Client: The target is a DUF5329 domain-containing protein from Sphaerotilaceae: MRPSLSPIFLAVAFSASLAVPMSAWADPLPPGAKAEVTALLGKLTASSCEFNRNGDWHSAAEAKSHLERKLSYLEDKNLVKTAEQFIERGASKSSMSGKPYLVRCGGAAPVESKTWLTRELAAVRAAGKGASAPSPSR

The starting minibinder is: QPPAPATTWEDLQEMRKRMSPSMKQMLAEMRARRKAGRPPAPDLSQFTPEELEMIIDVYILELDD

Predicted structure:
Amino acid sequence: MRPSLSPIFLAVAFSASLAVPMSAWADPLPPGAKAEVTALLGKLTASSCEFNRNGDWHSAAEAKSHLERKLSYLEDKNLVKTAEQFIERGASKSSMSGKPYLVRCGGAAPVESKTWLTRELAAVRAAGKGASAPSPSR
Amino acid sequence: QPPAPATTWEDLQEMRKRMSPSMKQMLAEMRARRKAGRPPAPDLSQFTPEELEMIIDVYILELDD
Repeated sequence: MRPSLSPIFLAVAFSASLAVPMSAWADPLPPGAKAEVTALLGKLTASSCEFNRNGDWHSAAEAKSHLERKLSYLEDKNLVKTAEQFIERGASKSSMSGKPYLVRCGGAAPVESKTWLTRELAAVRAAGKGASAPSPSR
Repeated sequence: QPPAPATTWEDLQEMRKRMSPSMKQMLAEMRARRKAGRPPAPDLSQFTPEELEMIIDVYILELDD
């Protein structure tokens, strides 16, 4: 039985510190890595890029939905702990054909999804560091 | 050195090799229910938890293709 009805996470914070495993059924992406993947997919939809899957070009919104399903699969299998692993294992090539995914933005030549997402991950991390740094606000 | 990570393509190929005819039939029924706008609704009593997990995993990975 999956305890999706009630978050077992409640018990961890209090009396359940007695080594009750919180990941008895799945080991989700850690919160920091989850935030990075979420930001990556947001960059995809914000950019109005297209995503080639098996020879067909899809909108950024369709691509986001597809990659979110891949993420859920990898989390359920405990196969992902970092955004880099998500890019490599789930966002690089088609499950059905093994062909690389491609991204194209504007009039630029297509690039492999792995390359595009790896670059954008670095940008997400740079922006996160800048955003958390105290700005001289006065 | 850790081994190179398996992608979802390798996972799907391996699962398809391991699926029995009855598992493939259940998967086909789940696809037909989805096409009709109904929940996939696998028969939990017909399969072991391991078999159900594999049926569901294949169903999920195929949704995008």

Consultant: All structures and binding outcomes here are predictions, with no measurements behind them.

Client: What happens with phenylalanine in place of the binder's Leu61 and glutamine in place of Leu63?

Consultant: Both sit in helix 3, where Leu61 rests against target Lys70 and Tyr73 and Leu63 has no consistent partner. Predicted affinity is lower. No reliable binding arrangement emerges, and neither mutation can be blamed alone.

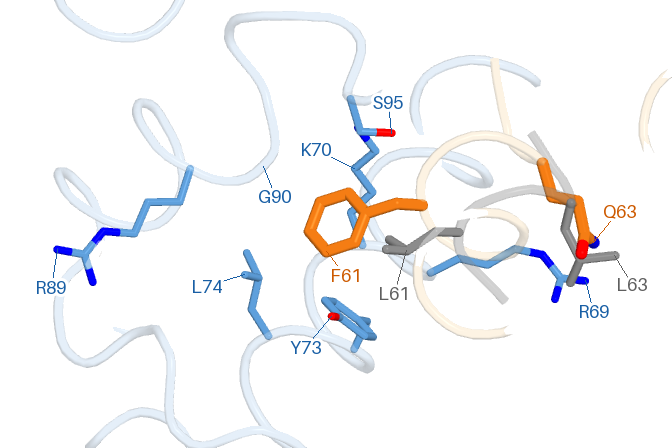
Phenylalanine in place of Leu61 and glutamine in place of Leu63, with old side chains gray, new ones orange, and target residues including Lys70 and Tyr73 blue. In every panel, a dashed line is a polar contact in that particular model; the description keeps to bonds found in a majority of the models.

Client: And lysine in place of Arg16, with glutamate in place of Asp57?

Consultant: Arg16 in helix 1 touches target Met96; Asp57 in helix 3 meets target Tyr73 and forms a salt bridge with Lys77. This design has lower predicted affinity and an uncertain placement. Both charges are preserved, so side-chain shape may matter.

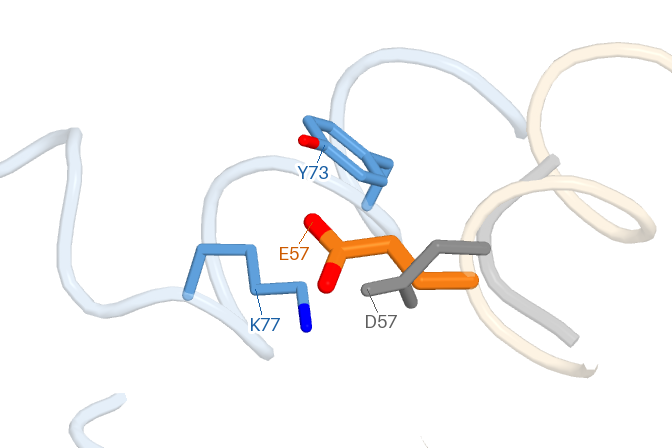
Glutamate in place of Asp57, overlaid on the earlier pose beside target Tyr73 and Lys77.

Client: Leucine in place of Ala6, and glutamate in place of Leu61?

Consultant: Ala6, in the opening loop, grazes target Arg89, while Leu61 contacts target Lys70 and Tyr73. Predicted affinity is lower, with no dependable pose. A charge at a hydrophobic contact could be costly, though that mutation isn't isolated.

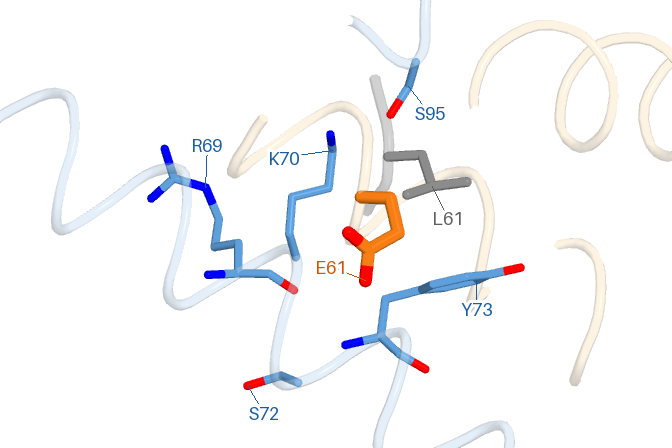
Glutamate in place of Leu61, overlaid on the earlier pose near target Lys70 and Tyr73.

Client: What about phenylalanine in place of Glu62?

Consultant: Glu62, in helix 3, lies against target Met96. The prediction is lower affinity. The binder's position becomes uncertain; perhaps the ring fits poorly, or the charge is useful.

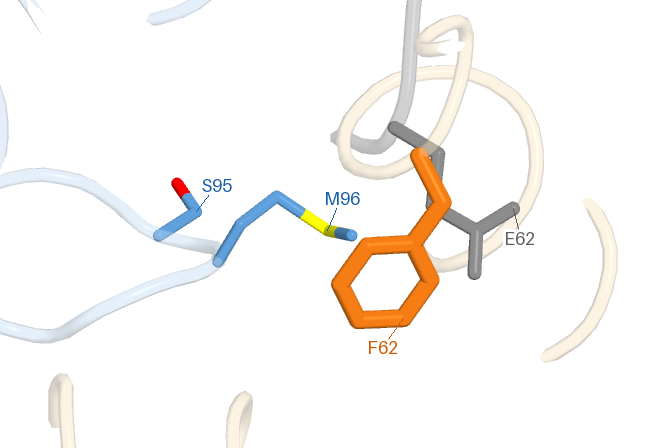
Phenylalanine in place of Glu62, overlaid on the earlier pose by target Ser95 and Met96.

Client: Isoleucine in place of Trp9, with leucine in place of Asp11?

Consultant: In helix 1, Trp9 covers target Ser95, Ser97 and Gly98, and Asp11 hydrogen-bonds to target Tyr73. Predicted affinity comes out lower, without a convincing complex. Losing either the flat ring or the hydrogen bond could be responsible.

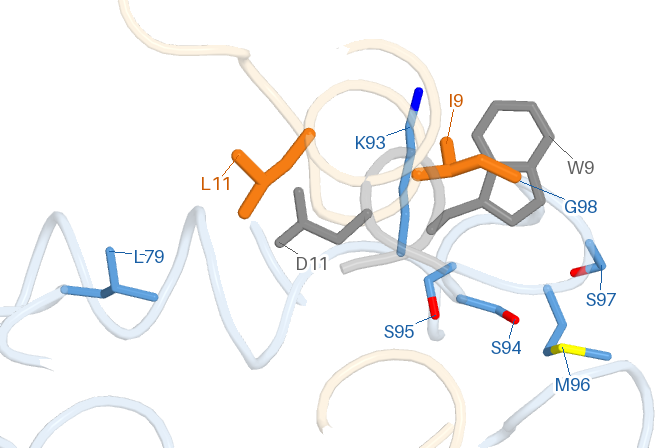
Isoleucine in place of Trp9 and leucine in place of Asp11, with target Lys93 through Gly98.

Client: Asparagine in place of Glu10, and leucine in place of Glu62?

Consultant: Glu10 in helix 1 forms a salt bridge with target Lys93, and Glu62 touches target Met96. Again predicted affinity is lower and the pose unresolved. Removing two acids may weaken attraction to this basic site.

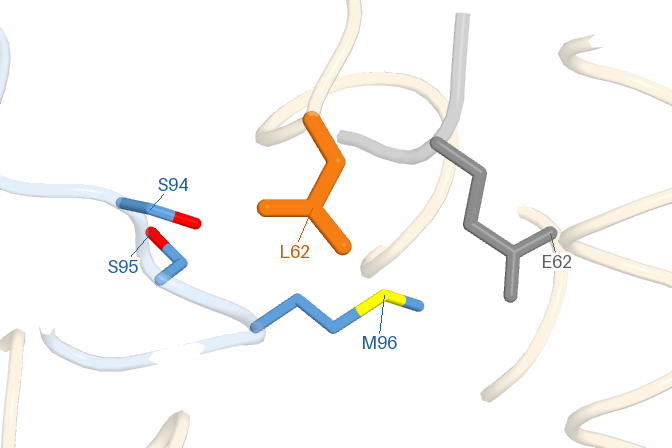
Leucine in place of Glu62, near target Ser95 and Met96.

Client: Glycine in place of Ala6, plus tyrosine in place of Arg16?

Consultant: Ala6 brushes target Arg89, and Arg16 meets target Met96. The pair gives lower predicted affinity, with no trustworthy contacts to explain it. The starting design remains the current lead.

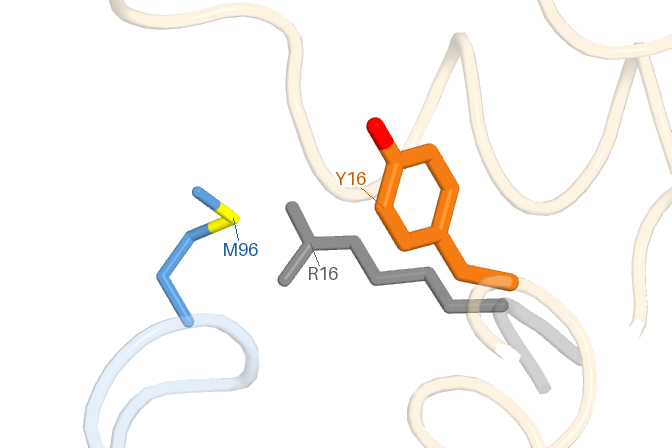
Tyrosine in place of Arg16, overlaid on the earlier pose beside target Met96.

Client: How about phenylalanine in place of Trp9?

Consultant: Trp9 lies on the target loop at Ser95, Ser97 and Gly98. Predicted affinity is higher, making this the current lead. Phe9 keeps those partners and adds target Lys93 and Met96, although binder Pro5 leaves target Arg89. The smaller ring probably fits the loop more snugly.

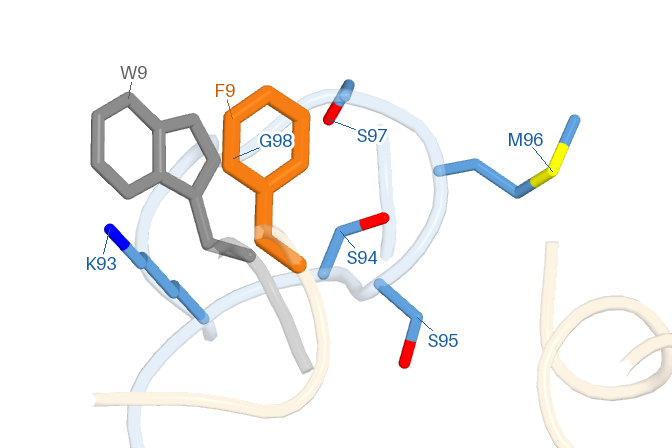
Phenylalanine in place of Trp9, with target Lys93 through Gly98.

Client: Isoleucine in place of Leu61?

Consultant: In the current lead, Leu61 leans on target Tyr73. Predicted affinity is lower, and the binder finds no clear placement. Branching next to the backbone may suit this helix less well.

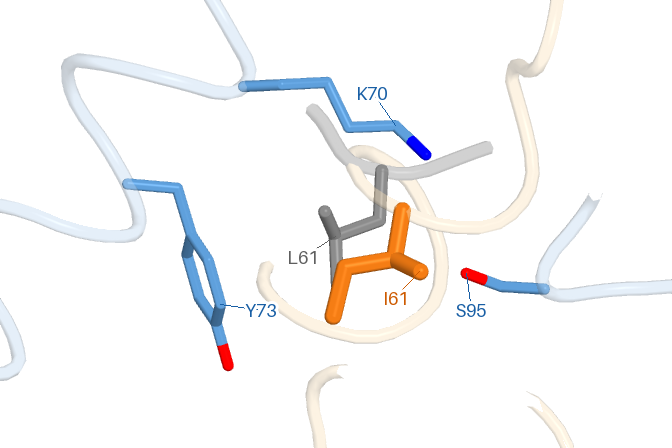
Isoleucine in place of Leu61, near target Lys70, Tyr73 and Ser95.

Client: Alanine in place of Thr7, with leucine in place of Asp64?

Consultant: Loop residue Thr7 touches target Arg89 and Lys93. Asp64, ending helix 3, touches target His66 and hydrogen-bonds through its backbone to Arg53. With higher predicted affinity, this design becomes the current lead.

The binder shifts. Leu64 lies against target Arg69, Lys70 and Tyr73, its backbone bonding to His66, while Ala7 makes only glancing contacts. Binder Pro5 reaches target Lys77 and Leu79, and binder Ala6 gains a backbone hydrogen bond to target Tyr73. Binder Thr8 loses its Tyr73 contact and its bonds to target Lys70 and Arg89. Leucine plausibly suits the tyrosine ring and the hydrocarbon stems of arginine and lysine, but either mutation could drive the gain.

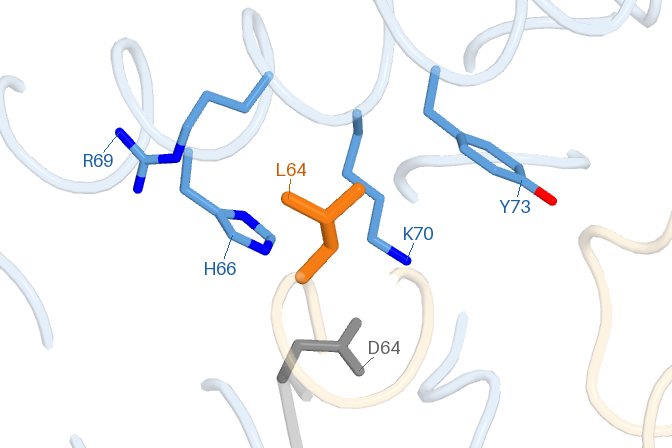
Leucine in place of Asp64, with the old binder overlaid on the new pose by target His66, Arg69, Lys70 and Tyr73.

Client: Glycine in place of Asp65?

Consultant: This terminal residue hydrogen-bonds to target Arg53, Asn54, Ser94, Ser95 and Tyr101. Predicted affinity is about the same, so the mutation isn't kept. Glycine's backbone still bonds to the last three, and binder Leu61 gains contact with target Ser95, perhaps offsetting the losses.

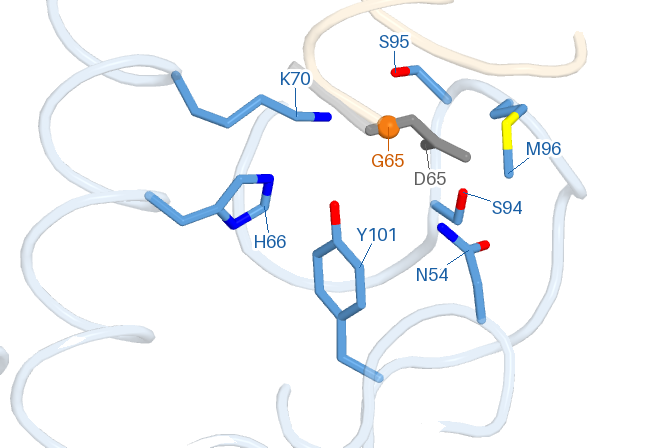
Glycine in place of Asp65, near target Asn54, Ser94, Ser95 and Tyr101.

Client: Proline in place of Leu61?

Consultant: Leu61 sits against target Tyr73. Predicted affinity is far lower. Proline still touches that tyrosine, but binder Ala6 loses its bond to it. Lacking a backbone amide hydrogen, proline probably distorts helix 3.

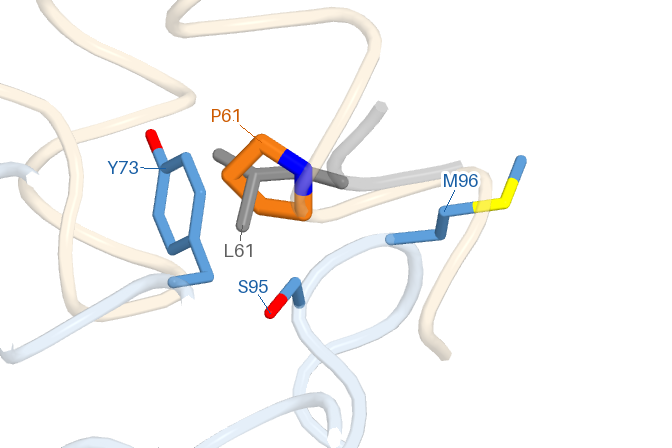
Proline in place of Leu61, with target Tyr73, Ser95 and Met96.

Client: Glycine in place of Leu64?

Consultant: Leu64 spans target Arg69, Lys70 and Tyr73. The result is much lower predicted affinity. The backbone bond to target His66 survives, but those side-chain contacts vanish, suggesting that leucine's packing matters. Glycine may also loosen the helix.

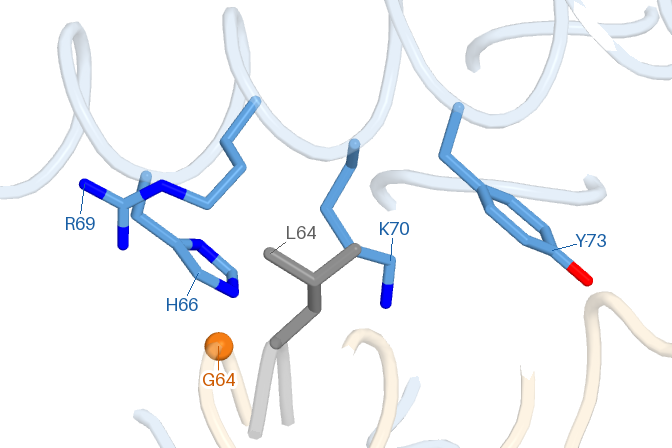
Glycine in place of Leu64, beside target His66, Arg69, Lys70 and Tyr73.

Client: Proline in place of Ala6?

Consultant: Ala6's backbone hydrogen-bonds to target Tyr73. Predicted affinity is higher, and Pro6 joins the current lead. The bond persists, so contacts don't explain the gain; proline may stiffen the loop in a useful shape.

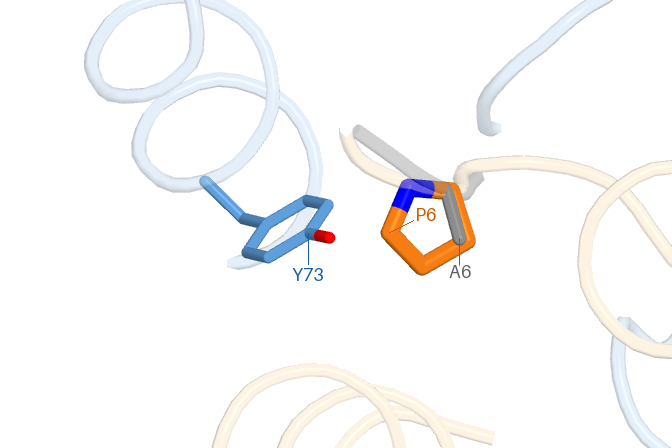
Proline in place of Ala6, beside target Tyr73.

Client: Leucine in place of Pro40?

Consultant: Pro40 occupies a loop with no lasting target contact. Predicted affinity is essentially unchanged, and the current lead stands. Leucine finds no partner either, which probably explains it.

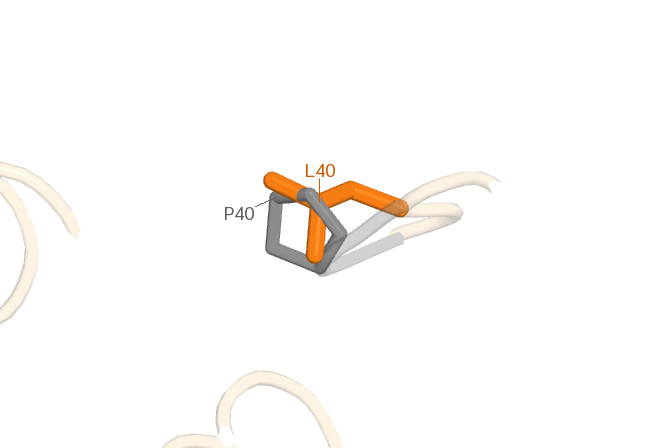
Leucine in place of Pro40, with no target residue near enough to draw.

Client: Phenylalanine in place of Leu61, by itself?

Consultant: Leu61 still contacts target Tyr73. This design's predicted affinity is far lower. Phe61 touches target Tyr73 and Ser95 and bonds to Ser95 through its backbone, but binder Leu12 loses target Ser95 and binder Asp65 loses its backbone bond to target Asn54. The bulky ring may unsettle its neighbours.

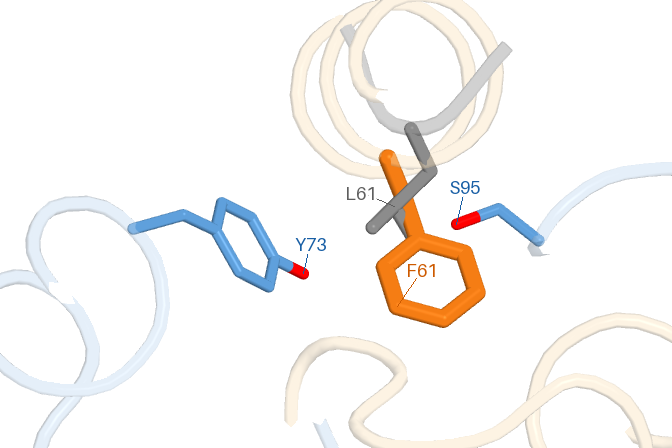
Phenylalanine in place of Leu61, with target Tyr73 and Ser95.

Client: Methionine in place of Leu12, together with glycine in place of Asp65?

Consultant: Leu12 in helix 1 touches target Ser95, and Asp65 holds its hydrogen-bond network. Predicted affinity is higher, so both mutations enter the current lead. Met12 only skims target Ser95, Gly65's backbone bonds to target Asn54, Ser94 and Tyr101, and binder Leu61 gains packing and a backbone bond with Ser95. Glycine alone is neutral in an earlier design, which points to methionine or the combination, though Met12's contacts don't show why.

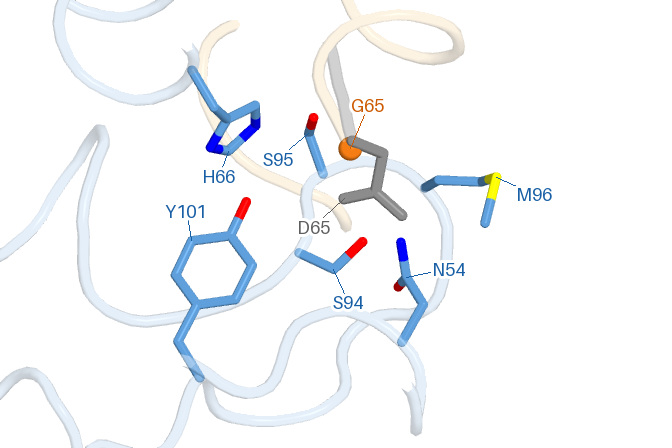
Glycine in place of Asp65, near target Asn54, Ser94 and Tyr101.

Client: Proline in place of Ile60?

Consultant: Ile60, in helix 3, presses against target Tyr73. Predicted affinity ends up much lower. Proline loses that contact, and the salt bridge from binder Glu53 to target Lys77 disappears, consistent with a disturbed helix.

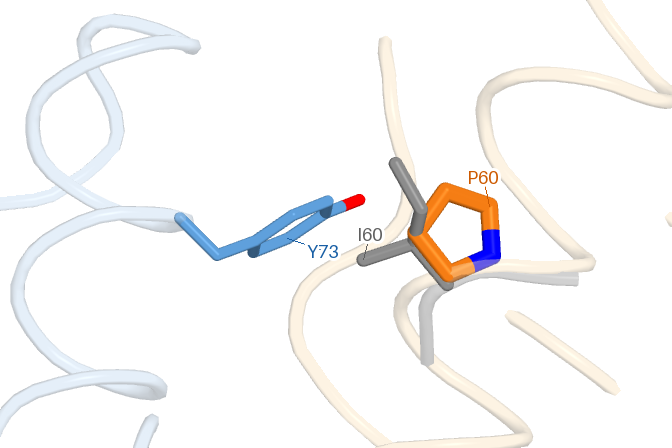
Proline in place of Ile60, beside target Tyr73.

Client: Leucine in place of Ala7, and glycine in place of Asp57?

Consultant: Ala7 lightly brushes target Leu74, Leu79, Arg89 and Ser95; Asp57 pairs with target Lys77. Far lower affinity is predicted. Leu7 settles against target Leu79 and Arg89, but Gly57 cannot form the salt bridge. That loss and a floppier helix are plausible causes, though leucine may contribute.

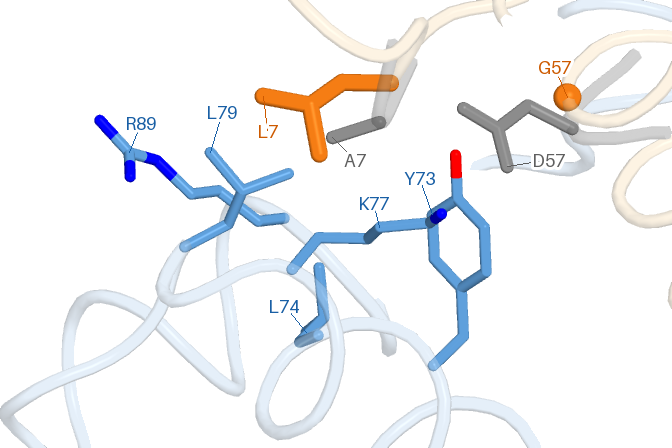
Leucine in place of Ala7 and glycine in place of Asp57, with target Tyr73, Lys77, Leu79 and Arg89.

Client: Which design is best overall?

Consultant: The one carrying Pro6, Ala7, Phe9, Met12, Leu64 and Gly65, with a confidently modelled interface and far higher predicted affinity than the start: QPPAPPATFEDMQEMRKRMSPSMKQMLAEMRARRKAGRPPAPDLSQFTPEELEMIIDVYILELLG

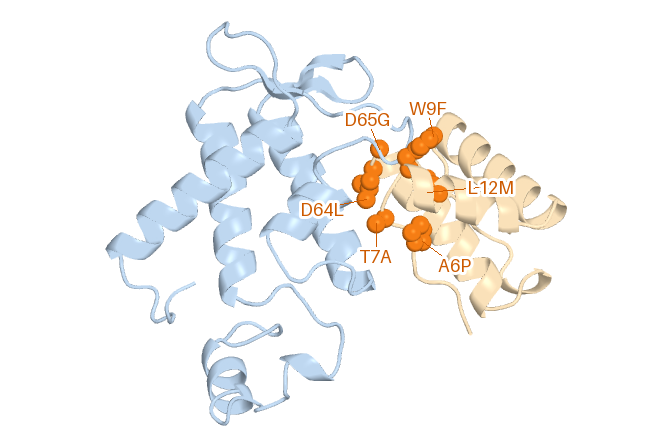
The whole final complex, with the target pale blue, the binder pale orange and side chains that differ from the start as orange spheres.

Client: So what does this target want from a binder?

Consultant: The predictions favor aliphatic side chains against the target helix: binder Ile60 and Leu61 on target Tyr73, and binder Leu64 on target Arg69 and Lys70. At position 61, leucine beats isoleucine, phenylalanine and proline. They also favor a compact aromatic ring at binder position 9, over target Ser95 through Gly98.

Acids complement the target's lysines, with binder Glu10 facing Lys93, and binder Glu53 and Asp57 facing Lys77. Proline suits binder loop position 6, while position 65 can hydrogen-bond through its backbone alone. The predictions argue against proline within helix 3, glycine at 64, hydrophobic replacements for Glu62 and, less certainly, removing the salt-bridging acids.